The nanobody covered a largely helical surface of its target, a TrfB-related DNA-binding protein from Azohydromonas, where hydrophobic side chains lay among charged ones. All structures were computed, and every effect on binding was a prediction, not a measurement.

Target: MAKASMTAEEFDVVRERLVKMTPDNAAAARKVLVDGIPPIEVAQQCNMSKQRLNGILNSVRAAANGVPVSWVRVEVWVPPELVQQVRDIEERAKAKLGGTPQ

Starting nanobody: QVQLVESVGGLVQPGDSLRLSCAASGPSAGINAMAWFRQVPGKEREFVSHINIFGDTDYADSVEGRFTISRDSAKRTVYLQMNTLAPEDTAAYYCAAVALGKYPGTRPSDYDSWGQGTLVTVSS

This is the structural model for those sequences.
């Protein structure tokens, strides 16, 4: 068995942020994250591709971090003088999500 | 609000190991990540390590390879295993947490909740 990363209670709290996720997709994510079943095995059990399961798991990660499931995480090398521009892009995008100042 | 309680630190010799723990009380299921910071008097708090709800970890360059962060979800506890301690590791160590829906970073301002800190002294 692969290592479970969270408890059932933790998953349920994250799940509440995923109102559009179907029960079947949530059950697949739970098998990986709570039950610790390897993703390859869960994909087989649920009759889905590995790519589809990874997409589901990425949606859970996005929900935990407070970003839309359609957002993409990127890693880039930039010169030091451009770092603030990269951060400004993220900040502007987040501001449009709910208009909540911090 | 989540309350964070660190274990007692200690006085150790160079080369020794020490393990810190931080227990969260309250609705810990709403935590995205927990972190360790440290502070030497007169300086700003410095990022040491964090671990998120998925088990992903990150470390400051100064401690990578020597320190290991881990979590026990059932006990609502994170641990910092500190190996090969040196006098420059002497500091007050603080546990911090950030809620679900917020991204954990390496700055103190990225974290919502803080413990009272525990002193680790490595003799010279």
């Amino acid at each position: 068995m692969a290592k479970a990363s969270m408890t059932a209670e933790e998953f349920d709290v994250v799940r509440e942020r995923l109102v559009k996720m179907t029960p079947d997709n949530a059950a697949a994510a739970r098998k990986v994250l709570v039950d610790g079943i390897p993703p390859i095995e869960v994909a087989q059990q649920c009759n889905m591709s590995k790519q589809r399961l990874n997409g589901i798991l990425n949606s859970v990660r996005a929900a935990a971090n407070g970003v839309p499931v359609s957002w993409v995480r990127v890693e880039v090398w930039v010169p030091p003088e451009l770092v603030q521009q990269v951060r400004d892009i993220e900040e502007r995008a987040k501001a449009k999500l709910g208009g909540t100042p911090q | 609000q989540v309350q964070l309680v660190e274990s007692v630190g200690g006085l150790v010799q160079p080369g020794d190991s020490l393990r810190l723990s931080c227990a969260a009380s309250g609705p810990s299921a709403g935590i995205n990540a927990m972190a360790w910071f440290r502070q030497v008097p007169g300086k700003e708090r410095e990022f040491v390590s964090h671990i998120n709800i998925f088990g992903d970890t990150d470390y400051a360059d100064s401690v990578e390879g020597r320190f290991t962060i881990s979590r026990d979800s059932a006990k609502r506890t994170v641990y910092l295993q500190m190996n090969t301690l040196a006098p420059e590791d002497t500091a007050a160590y603080y546990c911090a947490a950030v809620a679900l829906g917020k991204y954990p970073g390496t700055r103190p301002s990225d974290y919502d909740s803080w413990g009272q800190g525990t002193l680790v002294t490595v003799s010279s």

Residues were numbered sequentially along each chain, not by an antibody scheme. Each candidate was made from and compared with the working design, the best so far.

## Candidate 1: N32I/Y103H

The binder's Asn32 (CDR1) hydrogen-bonded to target Asn65, and Tyr103 (CDR3) lay against the same residue. Given N32I/Y103H, the model expected diminished binding. No reliable pose emerged. Isoleucine cannot make that side-chain hydrogen bond, but either swap could have been responsible.

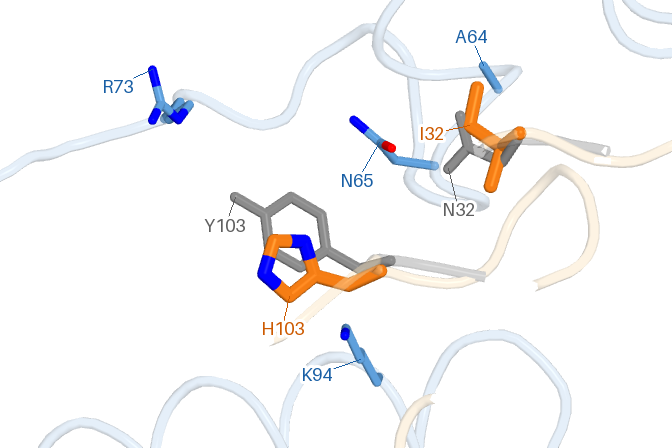
N32I/Y103H laid onto the earlier pose near target Asn65, with old side chains gray, new ones orange and target residues blue. The close-ups each come from a single predicted structure, whose polar contacts are dashed; a bond that most other predictions lack is treated as absent in the text.

## Candidate 2: F54Y

Phe54 in CDR2 nestled among target Met6, Leu33, Val60, Arg61 and Ala64. Introducing F54Y brought a predicted decline in binding. The binder could not be placed with confidence, perhaps because this mostly hydrophobic pocket had no room or partner for a hydroxyl.

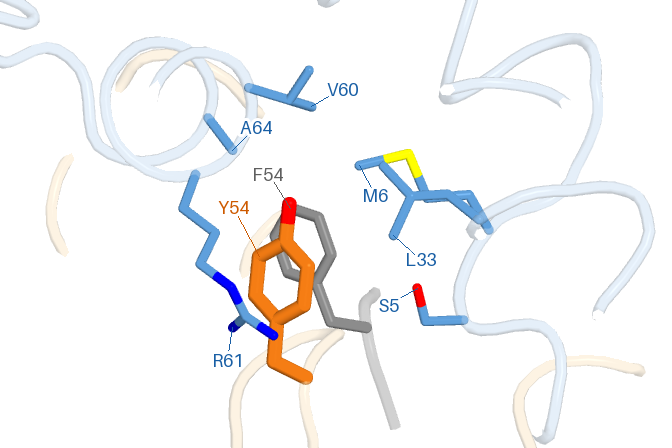
F54Y with target Met6, Leu33, Val60, Arg61 and Ala64.

## Candidate 3: L100F

Leu100 in CDR3 contacted target Val13, Val14 and Ala64, and its backbone hydrogen-bonded to Arg17. The L100F variant showed reduced predicted binding. Its pose was uncertain. Phenylalanine is also hydrophobic, so size or shape was the likelier problem.

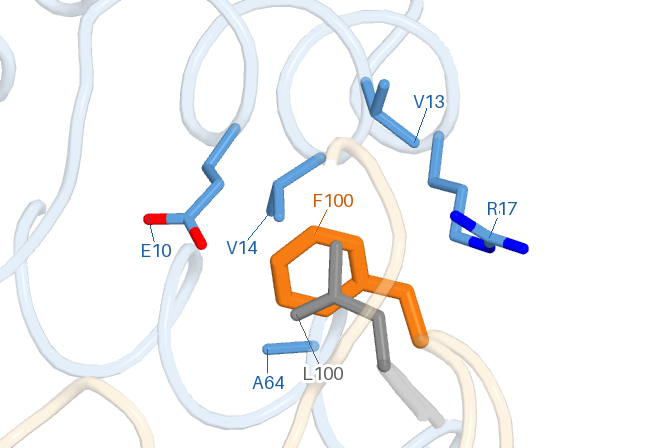
L100F with target Val13, Val14, Arg17 and Ala64.

## Candidate 4: A29R/D58R

Ala29 (CDR1) touched target Glu10, while Asp58 (CDR2) had no steady partner. Given A29R/D58R, the model expected improved binding, and this became the working design.

Arg29 lay against target Val13 and formed a salt bridge with Glu16. Arg58 bridged to Glu90, despite the like charge of target Arg87 nearby. Framework Arg71 lost its bonds to target Ser5 and Glu10. Pairing with the glutamates probably helped, though neither swap was tested alone.

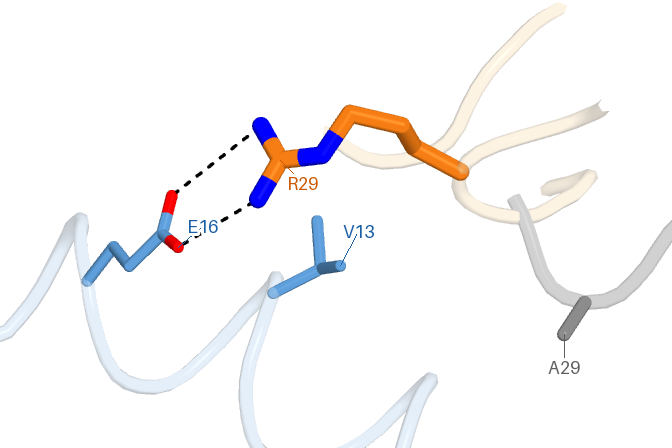
A29R beside target Val13 and Glu16, with the old binder laid onto the new pose.

## Candidate 5: Y103H

The binder's Tyr103 now contacted target Glu90 and Lys94, hydrogen-bonded to Glu90, and made a backbone hydrogen bond with Asn65. Introducing Y103H produced no clear shift in predicted binding, and tyrosine stayed. Histidine kept the backbone bond and the Lys94 contact but lost Glu90. A new salt bridge from binder Arg58 to target Glu91 may have compensated.

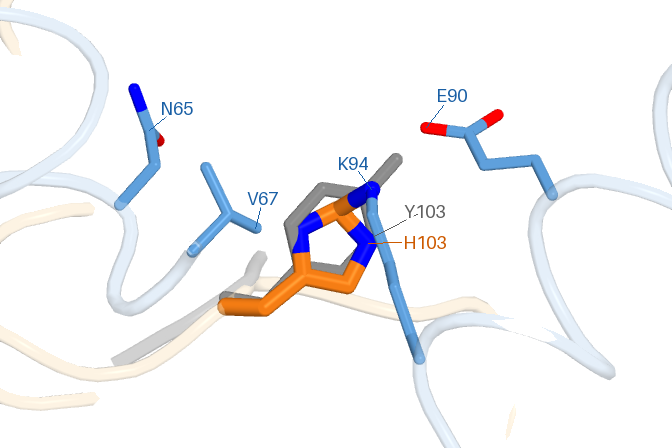
Y103H with target Asn65, Val67, Glu90 and Lys94.

## Candidate 6: T106R

Thr106 in CDR3 made no lasting contact with the target. The T106R variant showed improved predicted binding and became the working design.

Arg106 lay against target Arg87, while binder Arg58 was no longer close to that charge. Binder Tyr103 also gained contact with target Val67, and Pro104 with Asn65. Arginines can stack despite their like charges, and the added packing may have outweighed the repulsion.

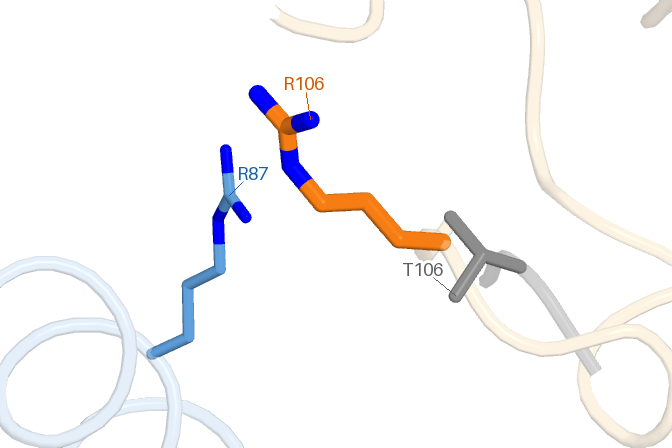
T106R beside target Arg87.

## Candidate 7: D110E

Asp110 in CDR3 formed a salt bridge with target Lys94, close to the like-charged Glu91. Given D110E, the model expected weaker binding. Glutamate kept both relationships, while contacts elsewhere were reshuffled, with binder Pro104 leaving target Asn65. The longer side chain may have nudged the loop, but the local contacts did not explain the decline.

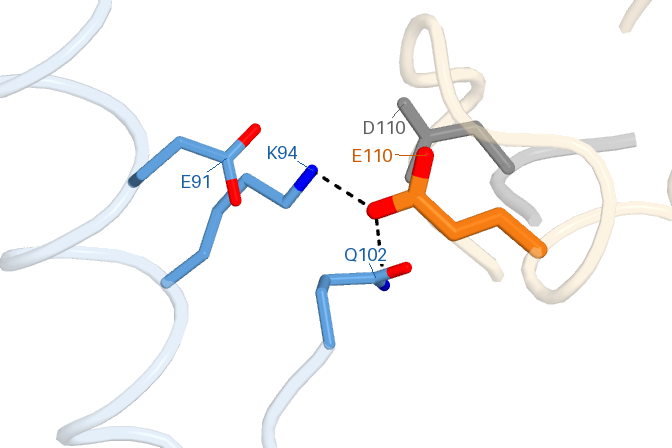
D110E with target Glu91 and Lys94.

## Candidate 8: R106Q/R107Y

In CDR3, Arg106 rested against target Arg87, and Arg107 formed a salt bridge with Glu91 near Lys94. Introducing R106Q/R107Y brought a steep decline in predicted binding.

Gln106 found no stable partner, and Tyr107 lay against Arg87. The Glu91 bridge disappeared, as did one between framework Asp61 and target Arg87. Losing these charge pairs plausibly hurt, though the blame could not be divided between the swaps.

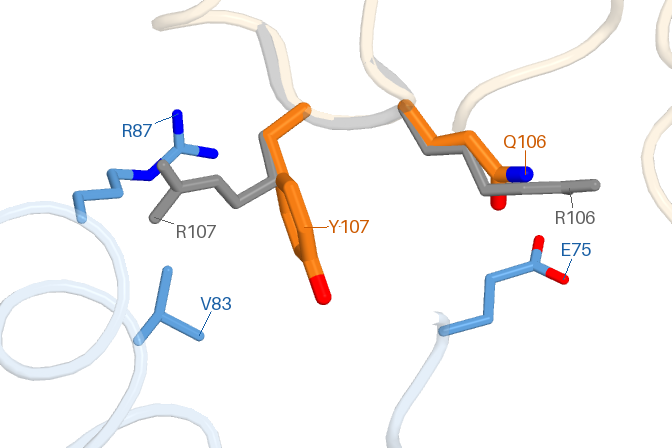
R106Q/R107Y near target Val83 and Arg87, with the old binder laid onto the new pose.

## Candidate 9: G101Y

Gly101 in CDR3 made a backbone-to-backbone hydrogen bond with target Ala64. The G101Y variant showed greatly reduced predicted binding.

Tyrosine kept that bond, contacted target Val13, Val14 and Arg17, and hydrogen-bonded to the Val13 backbone. However, binder Leu100 lost contact with target Glu10, and Pro104 with Asn65. The rigid ring may have fitted only at the expense of the surrounding loop.

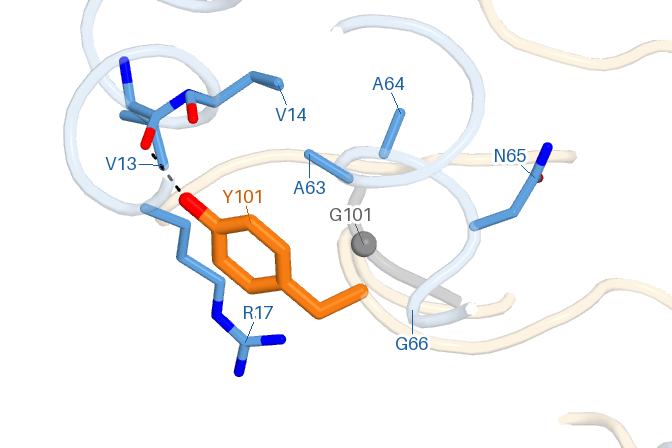
G101Y with target Val13, Val14, Arg17 and Ala64.

## Candidate 10: G105A

Gly105 in CDR3 only grazed target Lys94. Given G105A, the model expected diminished binding. Alanine added no contact, and the binder lost the Arg58 bridge to target Glu90, along with the packing of Pro104 and Arg106. The loop may have needed glycine's backbone freedom here.

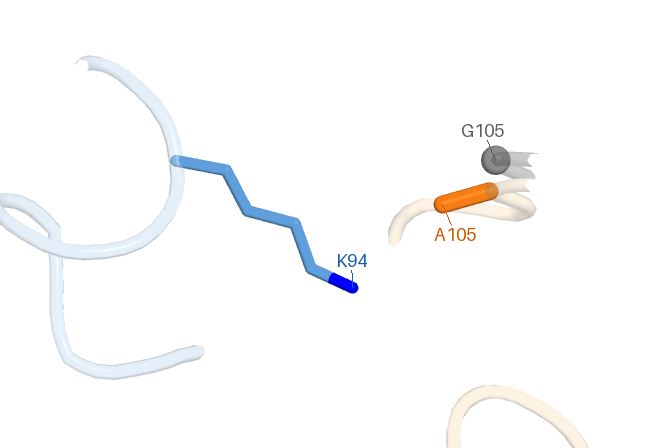
G105A beside target Lys94.

## Candidate 11: L100N

The binder's Leu100 now sat against target Glu10, Val13 and Val14. Introducing L100N caused a large drop in predicted binding. No dependable pose remained. A polar amide is a poor partner for valines, and together with L100F this suggested that both hydrophobicity and shape mattered.

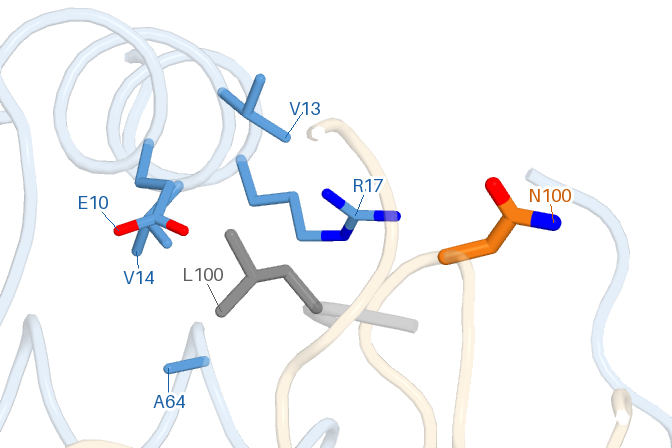
L100N laid onto the earlier pose, with target Glu10, Val13 and Val14.

## Candidate 12: G101L

The binder's Gly101 still held target Ala64 through its backbone alone. The G101L variant showed improved predicted binding and became the working design.

Leucine kept the backbone bond and filled space against target Val13, Val14 and Arg17. Binder Asn32 and Asn52 gained contacts with target Asn65, and Ile53 with Glu10. Leucine reached the same residues as tyrosine had, but its smaller, more flexible side chain apparently fitted without displacing its neighbors.

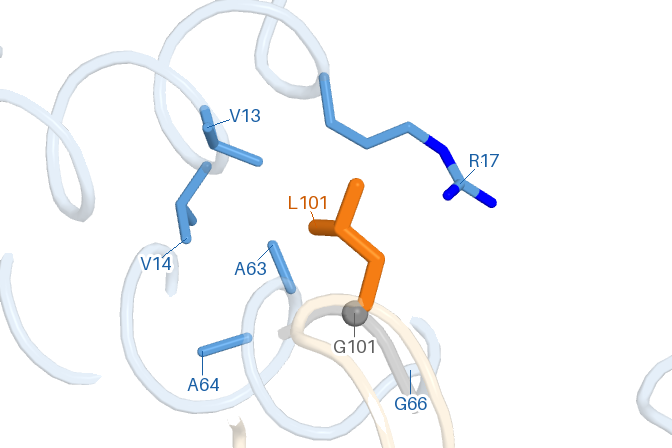
G101L with target Val13, Val14, Arg17 and Ala64.

## Candidate 13: S109R

Ser109 in CDR3 had no consistent contact with the target. Given S109R, the model expected weaker binding. Arginine found no partner either, and neighboring Asp110 lost its packing against target Lys94. Any effect was probably indirect.

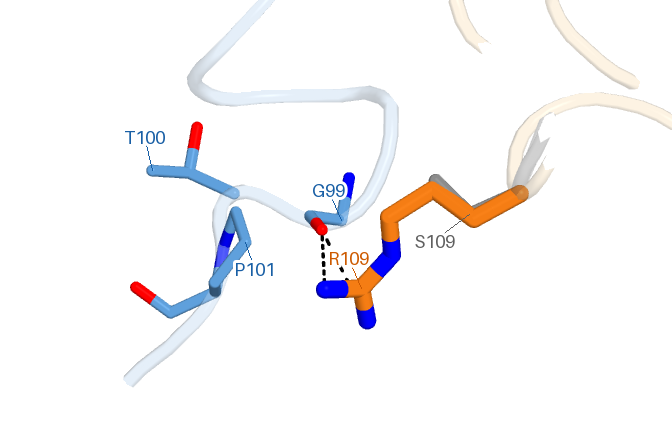
S109R near target Gly99, Thr100 and Pro101, with the old binder laid onto the new pose.

## Candidate 14: R58K/S109G

The binder's Arg58 bridged to target Glu90, while Ser109 remained free of the target. Introducing R58K/S109G lowered predicted binding. Lys58 lacked the bridge and sat near the like charge of target Lys94, and Gly109 made no steady contact. The poorer charge pairing was a plausible cause, though a looser loop could also have contributed.

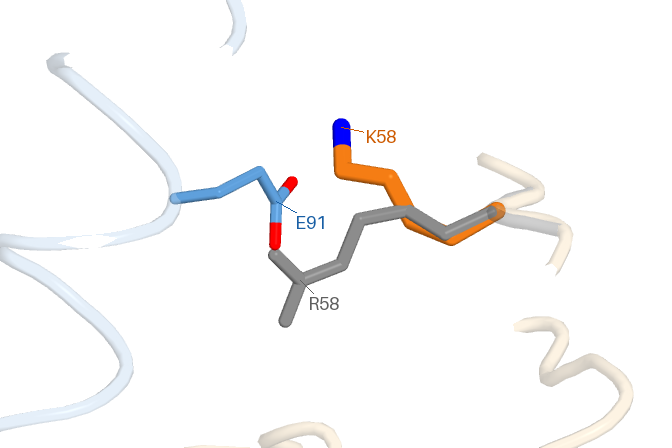
R58K near target Glu91, with the old binder laid onto the new pose.

## Candidate 15: D56Q/P104A

Asp56 (CDR2) lay against target Arg73, and Pro104 (CDR3) against Asn65. The D56Q/P104A variant showed essentially unchanged predicted binding and was not kept. Gln56 still touched Arg73, and the Ala104 backbone hydrogen-bonded to Asn65. That bond may have offset the contacts that binder Asn32 and Asn52 lost around target Ala64 and Asn65.

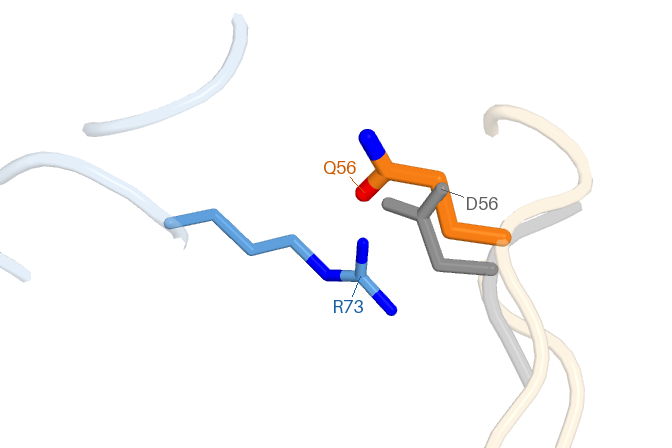
D56Q beside target Arg73.

## Candidate 16: S28T/P104A

Ser28 (CDR1) had no regular partner, and Pro104 rested against target Asn65. Given S28T/P104A, the model expected diminished binding. Thr28 stayed unengaged, and this time Ala104 merely brushed Asn65. Binder Asn32 also lost its hydrogen bond to target Ala64. These losses may have mattered, but P104A was never tested alone.

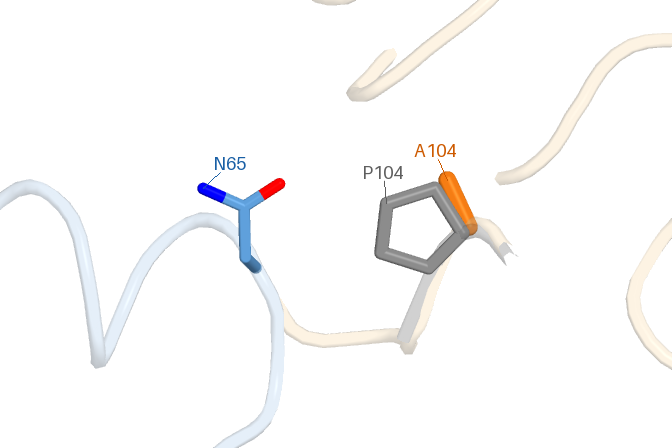
P104A beside target Asn65.

## Candidate 17: R58K

Arg58 in CDR2 still formed its salt bridge with target Glu90. Introducing R58K alone brought a predicted decline in binding. Lysine kept the bridge this time but again approached target Lys94, while binder Ile53 and Asp110 lost some packing. Both lysine variants suggested that arginine's longer, broader tip placed the charge better.

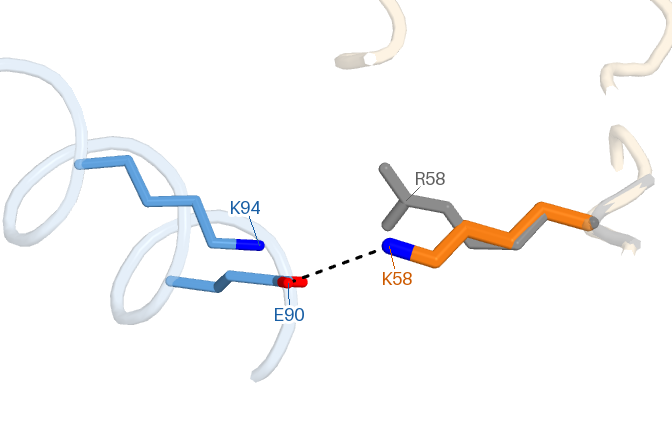
R58K with target Glu90 and Lys94.

## The final design

The best design overall was candidate 12, carrying A29R/D58R/G101L/T106R. Its interface was confidently modelled, and its predicted binding was far better than that of the start.

Final nanobody: QVQLVESVGGLVQPGDSLRLSCAASGPSRGINAMAWFRQVPGKEREFVSHINIFGDTRYADSVEGRFTISRDSAKRTVYLQMNTLAPEDTAAYYCAAVALLKYPGRRPSDYDSWGQGTLVTVSS

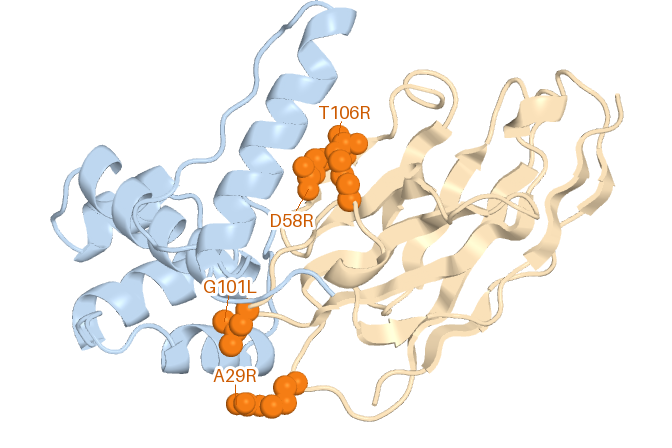
The final complex, with the target pale blue, the binder pale orange and side chains that differ from the start as orange spheres.

## What the target wanted

The predictions favored closely fitting hydrophobic side chains: binder Phe54 against target Met6 and Ala64, and Leu100 and Leu101 over Val13 and Val14. Binder Asn32, Asn52 and the Tyr103 backbone supplied hydrogen bonds to target Asn65, with Pro104 alongside.

Around this core, the favored design paired binder Arg29, Arg58 and Arg107 with target Glu16, Glu90 and Glu91, respectively, and binder Asp61 and Asp110 with target Arg87 and Lys94. Binder Arg106 added packing against Arg87.

The predictions argued against aromatic rings at binder positions 100 and 101, a polar amide at 100, a hydroxyl at 54 and arginine at 109. Even the conservative swaps R58K, G105A and D110E were disfavored, suggesting that side-chain reach and loop shape mattered alongside charge.